Side-chain chemistry of a nanobody against a DUF7668 protein

How does a binder cover a nonpolar patch when acidic and polar groups lie right beside it? Burying hydrocarbon is favorable, but any polar group stripped of water in the process needs a new partner. This site poses that problem, on a DUF7668 domain-containing protein from Pseudoalteromonas.

Target sequence: MKEKVSVVKDEYHQQKIPSIWRKTFEQIIESFVNQDYNLNEAIDSVGSISDSLASYIKENIEEFDETLVSLPQETWDTSVCQWMESYWEVLIDLYTLESGLCDLVLSIRVYERSESYYFEVQSLHIP

Starting binder, a nanobody (VHH): QVQLQESGGGLVQAGGSLTLSCAVSGLTFSNAVVGWFRQAPGKEREFVAAINLYIGFKYYTDSVKGRFTISRDNAKNTVFLQMNSLKPEDTAVYYCAAAIIRRWYLPNLEEEYDYWGQGTQVTVSS

Structure prediction before any mutation:
């Protein structure tokens, strides 16, 4: 919140989550909090989630058996990304009401497209 | 018990290439990091590169950027250090080391690593 984090293409170091991506990740998690695992309510610049991936995400959240909550500001202190030559690999730390920071992680790939970004959910699971 | 075994060291001419391997046993991959360190004669052991075994995030010291590549093959429980464009100043004993870390942090200080291999000698002749 205090410091703006820029987008960086550095394959040699992991980076904090760029500030301009954070709203998109918050929106993705809000959809999952509302049990919209397919992202049926579209989120700008975010790819749809296949039925098989949506079922996998649902199963992992339900088996964790805690209440997933909106991303708090604390997640930006521990969540990371790194440039992988043609995309960023991103891991977002998740929170539940019961545990706070929990073992579930949101995995996303981010692609650069014509002065904008495209977000693709890869998984939500315990690593 | 975590065990680390380096291999692949040897003598190579300047400008040449060499691949080091680190066989890893006894680690879970969710929060484990493997790093490479090196110690040249008469010098302190220094950090070279590290990789997170779960997602493959990497960190390199400045002097090896663009020349060295760290990678992993989790199916073989092995971490690799590909060293290209080798220089005489790369001559050292290379150690792999492992840490169990909180979240995704990649440690770059030797005191942050709990498990160590025996080292493998790399000699770069001019």
């Amino acid at each position: 919140m205090k410091e703006k984090v820029s987008v960086v293409k550095d394959e040699y170091h992991q980076q904090k989550i760029p500030s301009i991506w954070r709203k998109t990740f918050e929106q993705i998690i809000e959809s999952f909090v509302n049990q919209d695992y397919n992202l049926n309510e579209a989120i700008d610049s975010v790819g749809s989630i296949s039925d098989s991936l949506a079922s996998y995400i649902k199963e992992n959240i339900e088996e964790f058996d805690e209440t997933l909550v909106s991303l708090p500001q604390e997640t930006w202190d521990t969540s990371v990304c790194q440039w992988m030559e043609s995309y960023w690999e991103v891991l977002i730390d998740l929170y539940t009401l019961e545990s706070g920071l929990c073992d579930l992680v949101l995995s996303i790939r981010v692609y650069e497209r014509s002065e904008s970004y495209y977000f693709e959910v890869q998984s939500l699971h315990i690593p | 018990q975590v065990q680390l075994q380096e291999s692949g060291g040897g003598l190579v001419q300047a400008g040449g290439s060499l691949t080091l391997s680190c066989a890893v046993s006894g680690l879970t991959f969710s929060n484990a990091v493997v790093g490479w360190f090196r110690q040249a004669p008469g010098k302190e052991r220094e950090f070279v590169a590290a990789i997170n075994l779960y997602i493959g995030f990497k960190y390199y010291t400045d002097s090896v950027k663009g020349r060295f590549t760290i990678s992993r093959d989790n199916a073989k429980n092995t971490v690799f250090l590909q060293m290209n464009s080798l220089k005489p100043e790369d001559t050292a004993v290379y150690y792999c080391a492992a840490a169990i870390i909180r979240r995704w942090y990649l440690p770059n200080l030797e005191e942050e690593y709990d498990y160590w291999g025996q080292g493998t000698q790399v000699t770069v002749s001019s």

Numbering runs sequentially along each chain and follows no antibody scheme. On the target, strands supply the nonpolar V80, L91 and V105 alongside the polar Q82, E89, D93 and H125, while loops contribute E11 to Q14, D103 and P127. All structures and binding outcomes here are computed, not measured. Every mutation is in the binder, and each variant is built on and compared with the working design, meaning the best one so far.

1. The first mutation is F57Y, in CDR2. Binder F57 lies against target V80, C81, Q82, M84, E89 and L91. Here is the takeaway: predicted binding deteriorates. The tyrosine keeps those neighbors and adds hydrogen bonds to the backbone of target V80, E89 and L91, while binder L106 loses touch with target Q14. Burying a hydroxyl may cost more than its new bonds repay. The starting sequence remains the working design.

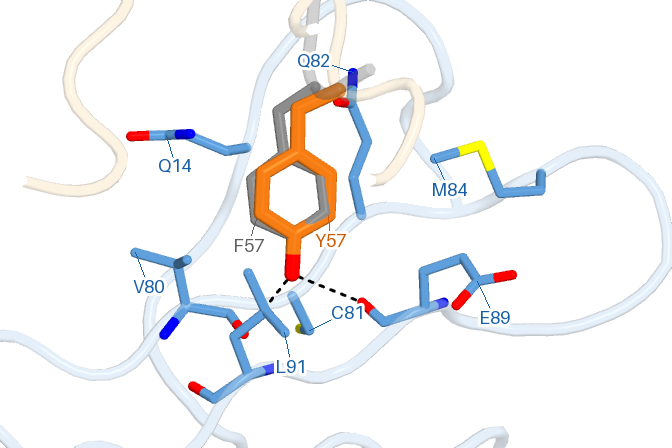
F57Y beside target V80, Q82, E89 and L91, with the old side chain in gray, the new one in orange and target residues in blue. Here and below, any dashes link polar atoms that lie close in one sampled model; the text follows the consensus of the predictions, so the two can differ.

2. Next come I55V, K58I and Y59F, all in CDR2. Binder I55 contacts target E89 and L91, the backbone of K58 hydrogen-bonds to target Q82, and Y59 rests against target H13. On a quick pass, the set seems to hurt predicted binding badly. No reliable arrangement of the complex emerges, so there are no new contacts to inspect and no way to apportion blame. None of the mutations is kept.

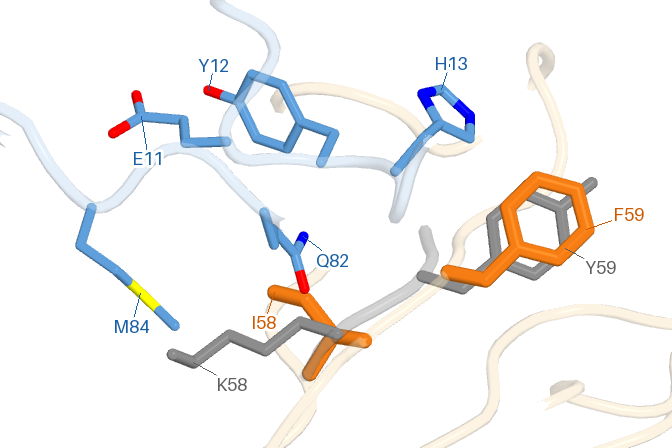
K58I and Y59F near target E11, Y12, H13 and Q82.

3. This variant combines S30Y in CDR1, F57V in CDR2 and W104Y in CDR3. Binder S30 touches target P127, and F57 covers the strands around target V80 and L91. Binder W104 contacts target V80, L91, V105 and P127, and hydrogen-bonds to D93 and, through its backbone, Q14. Note that the combination greatly weakens predicted affinity. The binder cannot be placed with confidence. Shrinking two large nonpolar contacts at once is a plausible cause, and the variant is dropped.

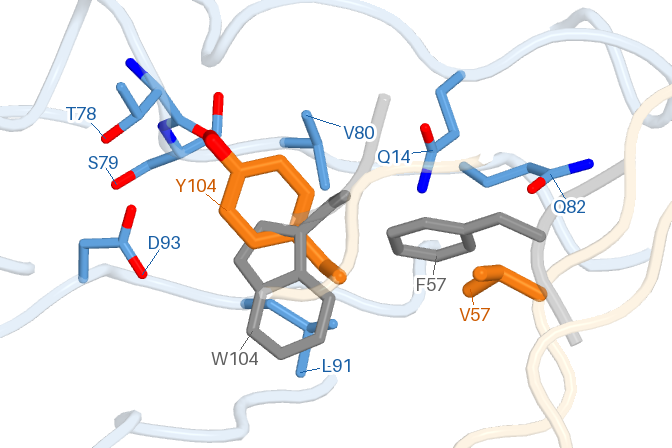
W104Y and F57V among target Q14, V80, L91 and D93.

4. Now take I55D with the CDR3 mutations R102P and Y105R. Binder I55 sits against target E89 and L91, R102 has no stable partner, and Y105 only grazes target Q14. The computed binding call is much weaker than the working design, with no trustworthy pose. An aspartate between a target acid and a leucine could be unfavorable, and proline could distort CDR3, but these effects cannot be separated. The working design stands.

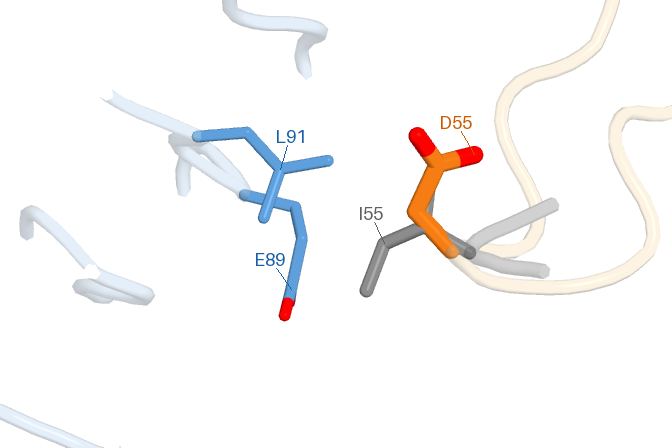
I55D next to target E89 and L91.

5. G56N adds a side chain in CDR2, where the binder's glycine just brushes target Q82 and M84. The takeaway is that modelled binding deteriorates. The asparagine retains only a faint contact with M84, which does little to explain the loss. Glycine may permit a loop shape that other residues adopt less easily, and it stays.

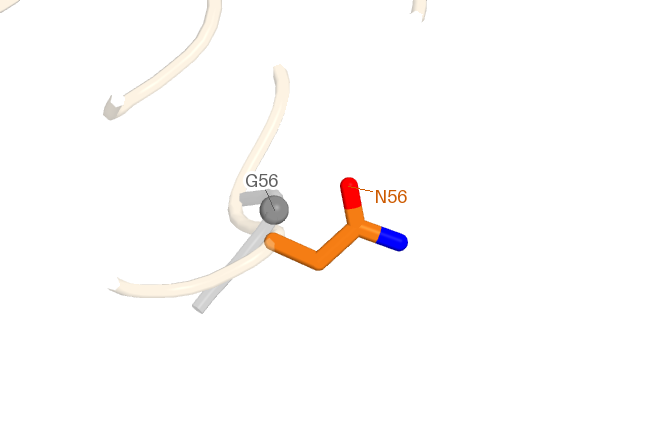
G56N in close-up, with no target residue near enough to be drawn.

6. K58H changes the CDR2 residue whose backbone hydrogen-bonds to target Q82. At a glance, it seems to hurt predicted binding severely, leaving no dependable model of the complex. Histidine has the same backbone groups, so the original contact does not explain this. The lysine's flexibility or positive charge may matter near acids such as target E11. K58 is retained.

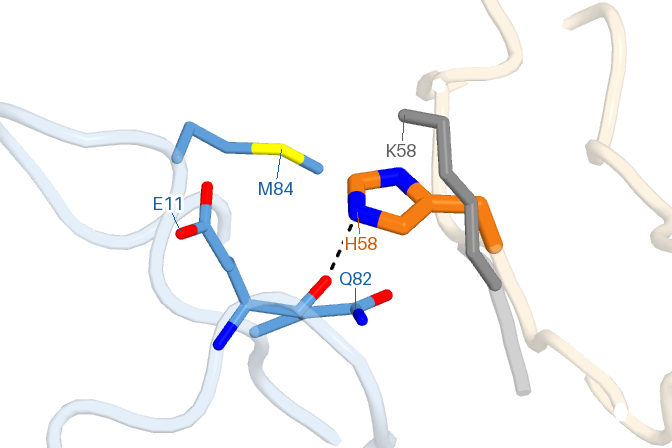
K58H with target E11, Q82 and M84.

7. Consider I55L, R103A and L106R together. Binder I55 contacts target E89 and L91. In CDR3, R103 forms a salt bridge with target D93 and touches target L101, while L106 lies against target Q14. Note that expected affinity falls sharply, and the binder's position becomes uncertain. Removing the salt bridge is one candidate cause, but either of the other substitutions could also disturb the fit. The set is discarded.

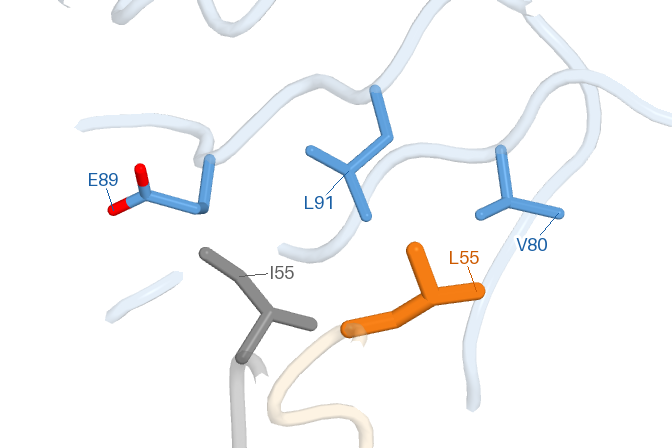
I55L, overlaid on the earlier design's pose, near target V80, E89 and L91.

8. Y105R is now tested alone, replacing the CDR3 tyrosine that skims target Q14. The computed call is much stronger binding than the working design. The arginine itself still hardly reaches Q14, but the backbone of binder L106 gains a hydrogen bond to that residue. The benefit may be indirect, through a better seated loop or added positive charge near an acidic surface. Y105R joins the working design, and its presence in variant 4 shows how a group can conceal a useful mutation.

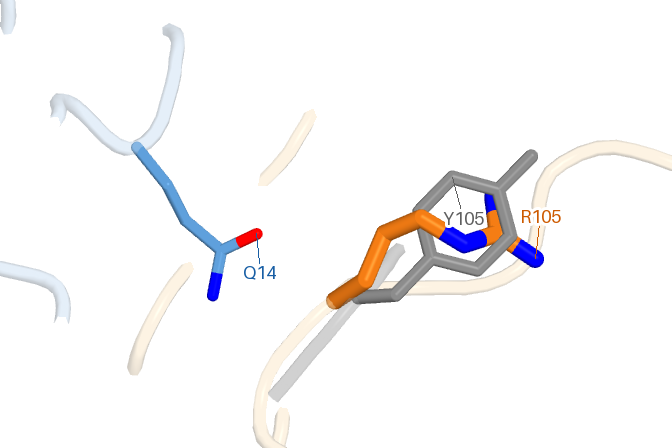
Y105R beside target Q14.

9. The next mutations are I55V, W104L and L106I. Binder I55 contacts target E89 and L91, W104 spans target V80, L91, V105 and P127 and hydrogen-bonds to D93, and L106 meets target Q14. Here the takeaway is that predicted binding improves. V55 and I106 preserve their predecessors' contacts. L104 lies against target L91, D93 and V105 and keeps the backbone bond to Q14, while binder R103 loses its D93 salt bridge and L101 contact. Smaller nonpolar groups may let the loops settle more comfortably, though no one mutation can be credited. All three are carried forward.

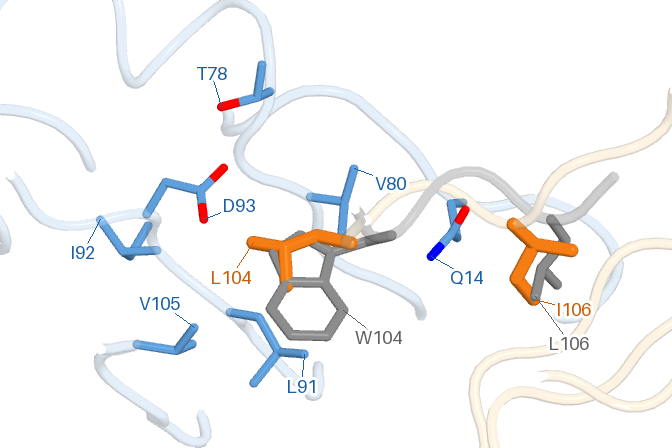
W104L and L106I with target Q14, L91, D93 and V105.

10. S30K, G56S and R105F each alter a peripheral contact. Binder S30 lightly touches target P127, G56 grazes target M84, and R105 brushes target Q14 and V80. On a quick reading, the set seems to hurt modelled binding. K30 finds no lasting partner, S56 remains marginal, and F105 settles against target V80. Losing the glycine or the arginine would fit variants 5 and 8, and the added nonpolar contact evidently does not compensate. The working design is unchanged.

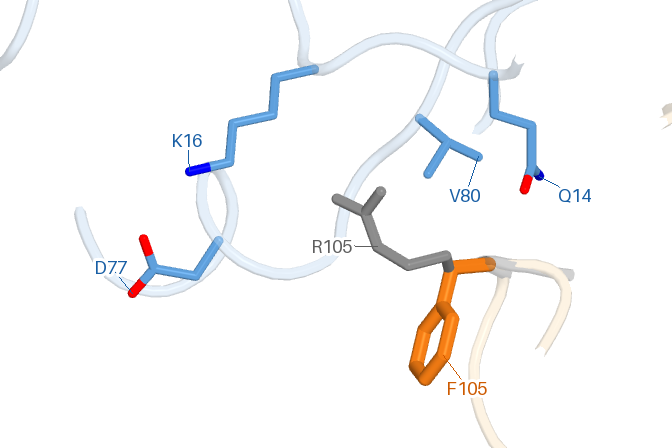
R105F near target Q14, K16, D77 and V80.

11. This variant carries S30I, V55F and L104W. Binder S30 grazes target P127, V55 contacts target E89 and L91, and L104 contacts target L91, D93 and V105. Note that predicted affinity weakens. I30 has no persistent contact, F55 reaches target L91, H125 and P127, and W104 regains its former partners. Meanwhile, binder Y54 loses target L91, and binder R102 loses a salt bridge it makes with target D103 in the working design. The larger rings may crowd their neighbors. These mutations are left behind.

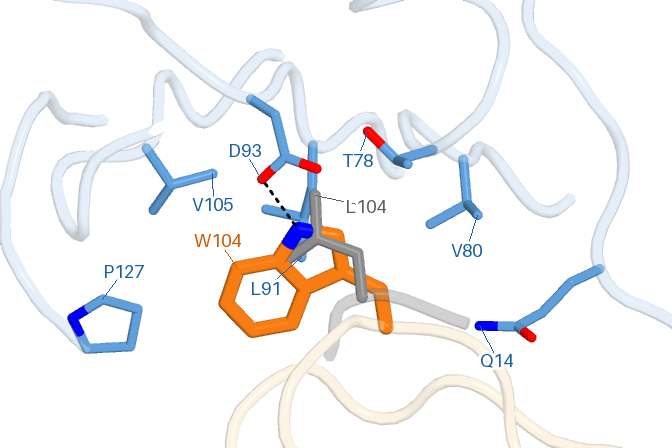
L104W among target V80, L91, D93, V105 and P127.

12. Now come Y54D and Y59R in CDR2, with I101M in CDR3. Binder Y54 contacts target L91, H125 and P127 and hydrogen-bonds to H125, Y59 rests against target H13, and I101 has no regular partner. The computed call is stronger binding than the working design. D54 keeps the H125 bond and the P127 contact, R59 only skims target Y12 and H13, and M101 stays unengaged. A compact hydrogen-bonding group appears sufficient at position 54, although the contacts do not reveal the source of the gain. All three enter the working design.

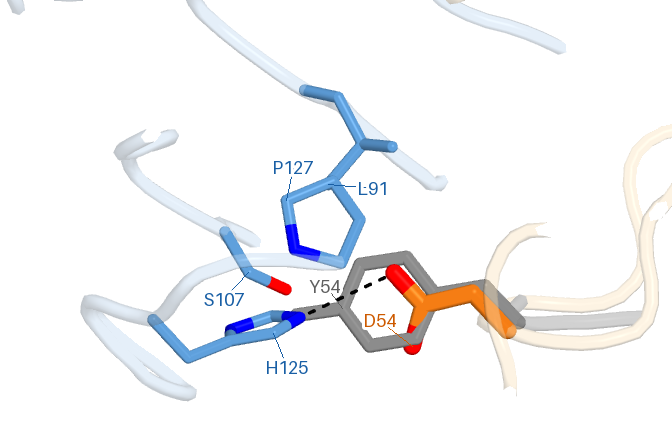
Y54D with target L91, S107, H125 and P127.

13. Take G56R, F57V and R105G. Binder G56 and R105 make only glancing contacts, with target M84 and Q14 respectively, whereas F57 now touches target Q14, V80, C81, Q82, E89, V90 and L91. The takeaway is a steep deterioration in predicted binding, with no credible docking arrangement. Valine probably cannot fill the ring's space, but the other mutations also alter positions already shown to be sensitive. Nothing is adopted.

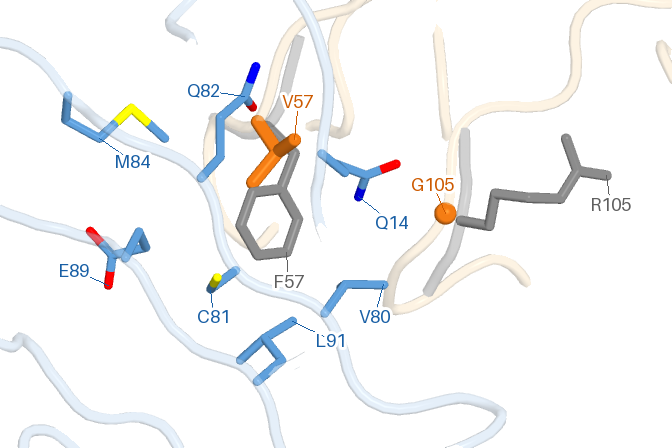
F57V and R105G, overlaid on the earlier design's pose, with target Q14, V80, Q82 and L91.

14. F57Q, L104V and R105L follow. Binder F57 covers the target strands, L104 contacts target L91, D93 and V105, and R105 lies at the edge of target Q14. At first pass, the set seems very damaging to modelled binding, and the complex has no well-defined pose. A polar amide at 57 and a shorter side chain at 104 could both erode the nonpolar core, while position 105 loses its charge. The working design stays.

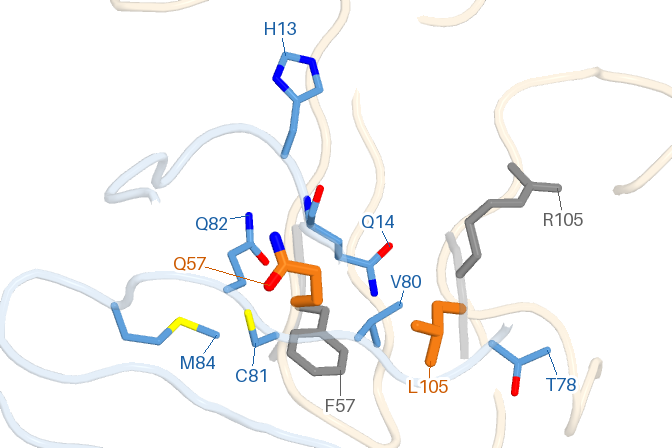
F57Q and R105L, overlaid on the earlier design's pose, near target Q14, V80, C81 and Q82.

15. F57E, on its own, substitutes a carboxylate for the ring lying against target V80, E89, L91 and their neighbors. Note that expected affinity drops greatly, and no placement is convincing. Here the loss belongs to one position. Glutamate probably pays to bury its charge among nonpolar groups and is repelled by target E89. F57 remains.

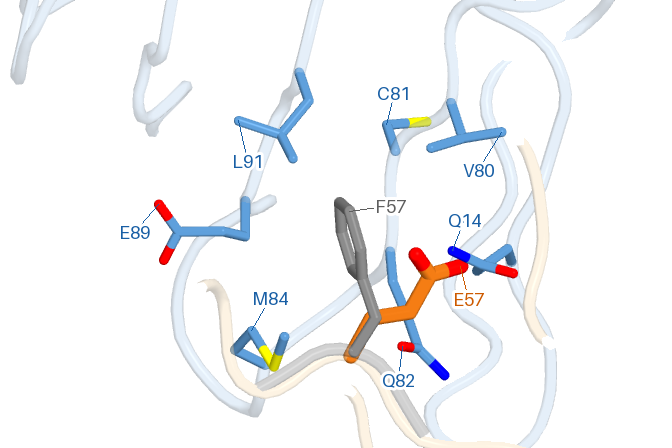
F57E, overlaid on the earlier design's pose, among target V80, Q82, E89 and L91.

16. F57E is next combined with R59N and R105F. Binder F57 makes its broad strand contact, R59 grazes target Y12 and H13, and R105 grazes target Q14. The computed call is far weaker binding than the working design, again without a reliable pose. F57E alone suffices for such a loss, so we learn only that its companions do not rescue it. The variant is set aside.

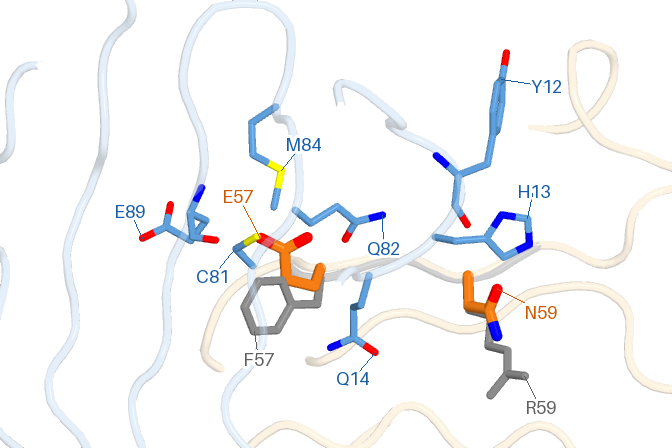
F57E and R59N, overlaid on the earlier design's pose, with target Y12, H13, Q82 and E89.

17. Consider D54S, K58T and R102K. Binder D54 hydrogen-bonds to target H125 and touches P127, and the K58 backbone bonds to target Q82. Binder R102 forms salt bridges with target D93 and D103 and hydrogen-bonds to the backbone of target C102 and D103. The takeaway is that predicted binding deteriorates greatly. T58 adds hydrogen bonds to target Q82 and the E11 backbone, but S54 and K102 hold no steady contacts. Binder Y60 also loses its backbone pairing with target Y12, and binder L104 leaves target V105. Lysine keeps the charge but probably cannot reproduce arginine's bonding network, though the other mutations may contribute. None is kept.

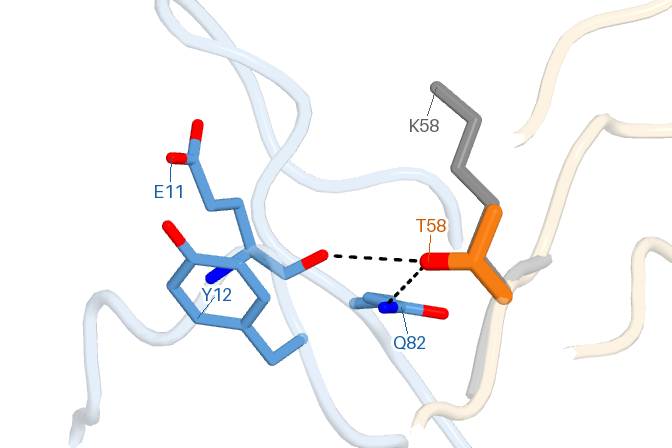
K58T beside target E11, Y12 and Q82.

The best design overall is variant 12, which carries Y54D, I55V, Y59R, I101M, W104L, Y105R and L106I. Its interface is modelled with confidence, and it is predicted to bind far better than the starting nanobody.

Final sequence: QVQLQESGGGLVQAGGSLTLSCAVSGLTFSNAVVGWFRQAPGKEREFVAAINLDVGFKRYTDSVKGRFTISRDNAKNTVFLQMNSLKPEDTAVYYCAAAIMRRLRIPNLEEEYDYWGQGTQVTVSS

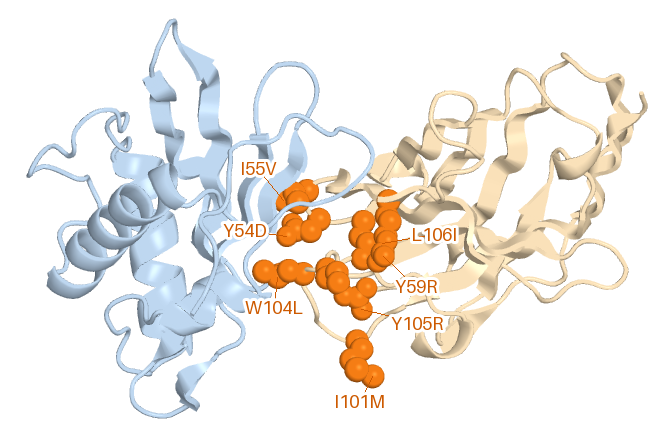
The whole final complex, with the target in pale blue, the binder in pale orange and side chains that differ from the start as orange spheres.

What does this target want from a binder? The predictions favor a nonpolar center: phenylalanine at binder position 57 over the target's V80 to Q82 and E89 to L91 strands, flanked by modest aliphatic groups, V55 against target L91 and L104 against target L91 and V105. Around that center they favor polar partners, with binder R102 engaging target D93 and D103, and binder D54 bonding to target H125. Backbone hydrogen bonds secure the rest, from binder K58 to target Q82, framework Y60 to target Y12 and H13, and L104 and I106 to target Q14. Framework K65 also meets that target loop. Binder G56, K58 and R105 are preferred despite little side-chain contact, and the evidence for each includes a single mutation.

The predictions disfavor a hydroxyl or negative charge at binder position 57, asparagine at 56 and histidine at 58. With less certainty, because these come from combined mutations, they also disfavor shrinking position 57, placing large rings at both 55 and 104, and replacing R102 with lysine. Extra hydrogen bonds or contacts do not by themselves improve predicted binding at this site.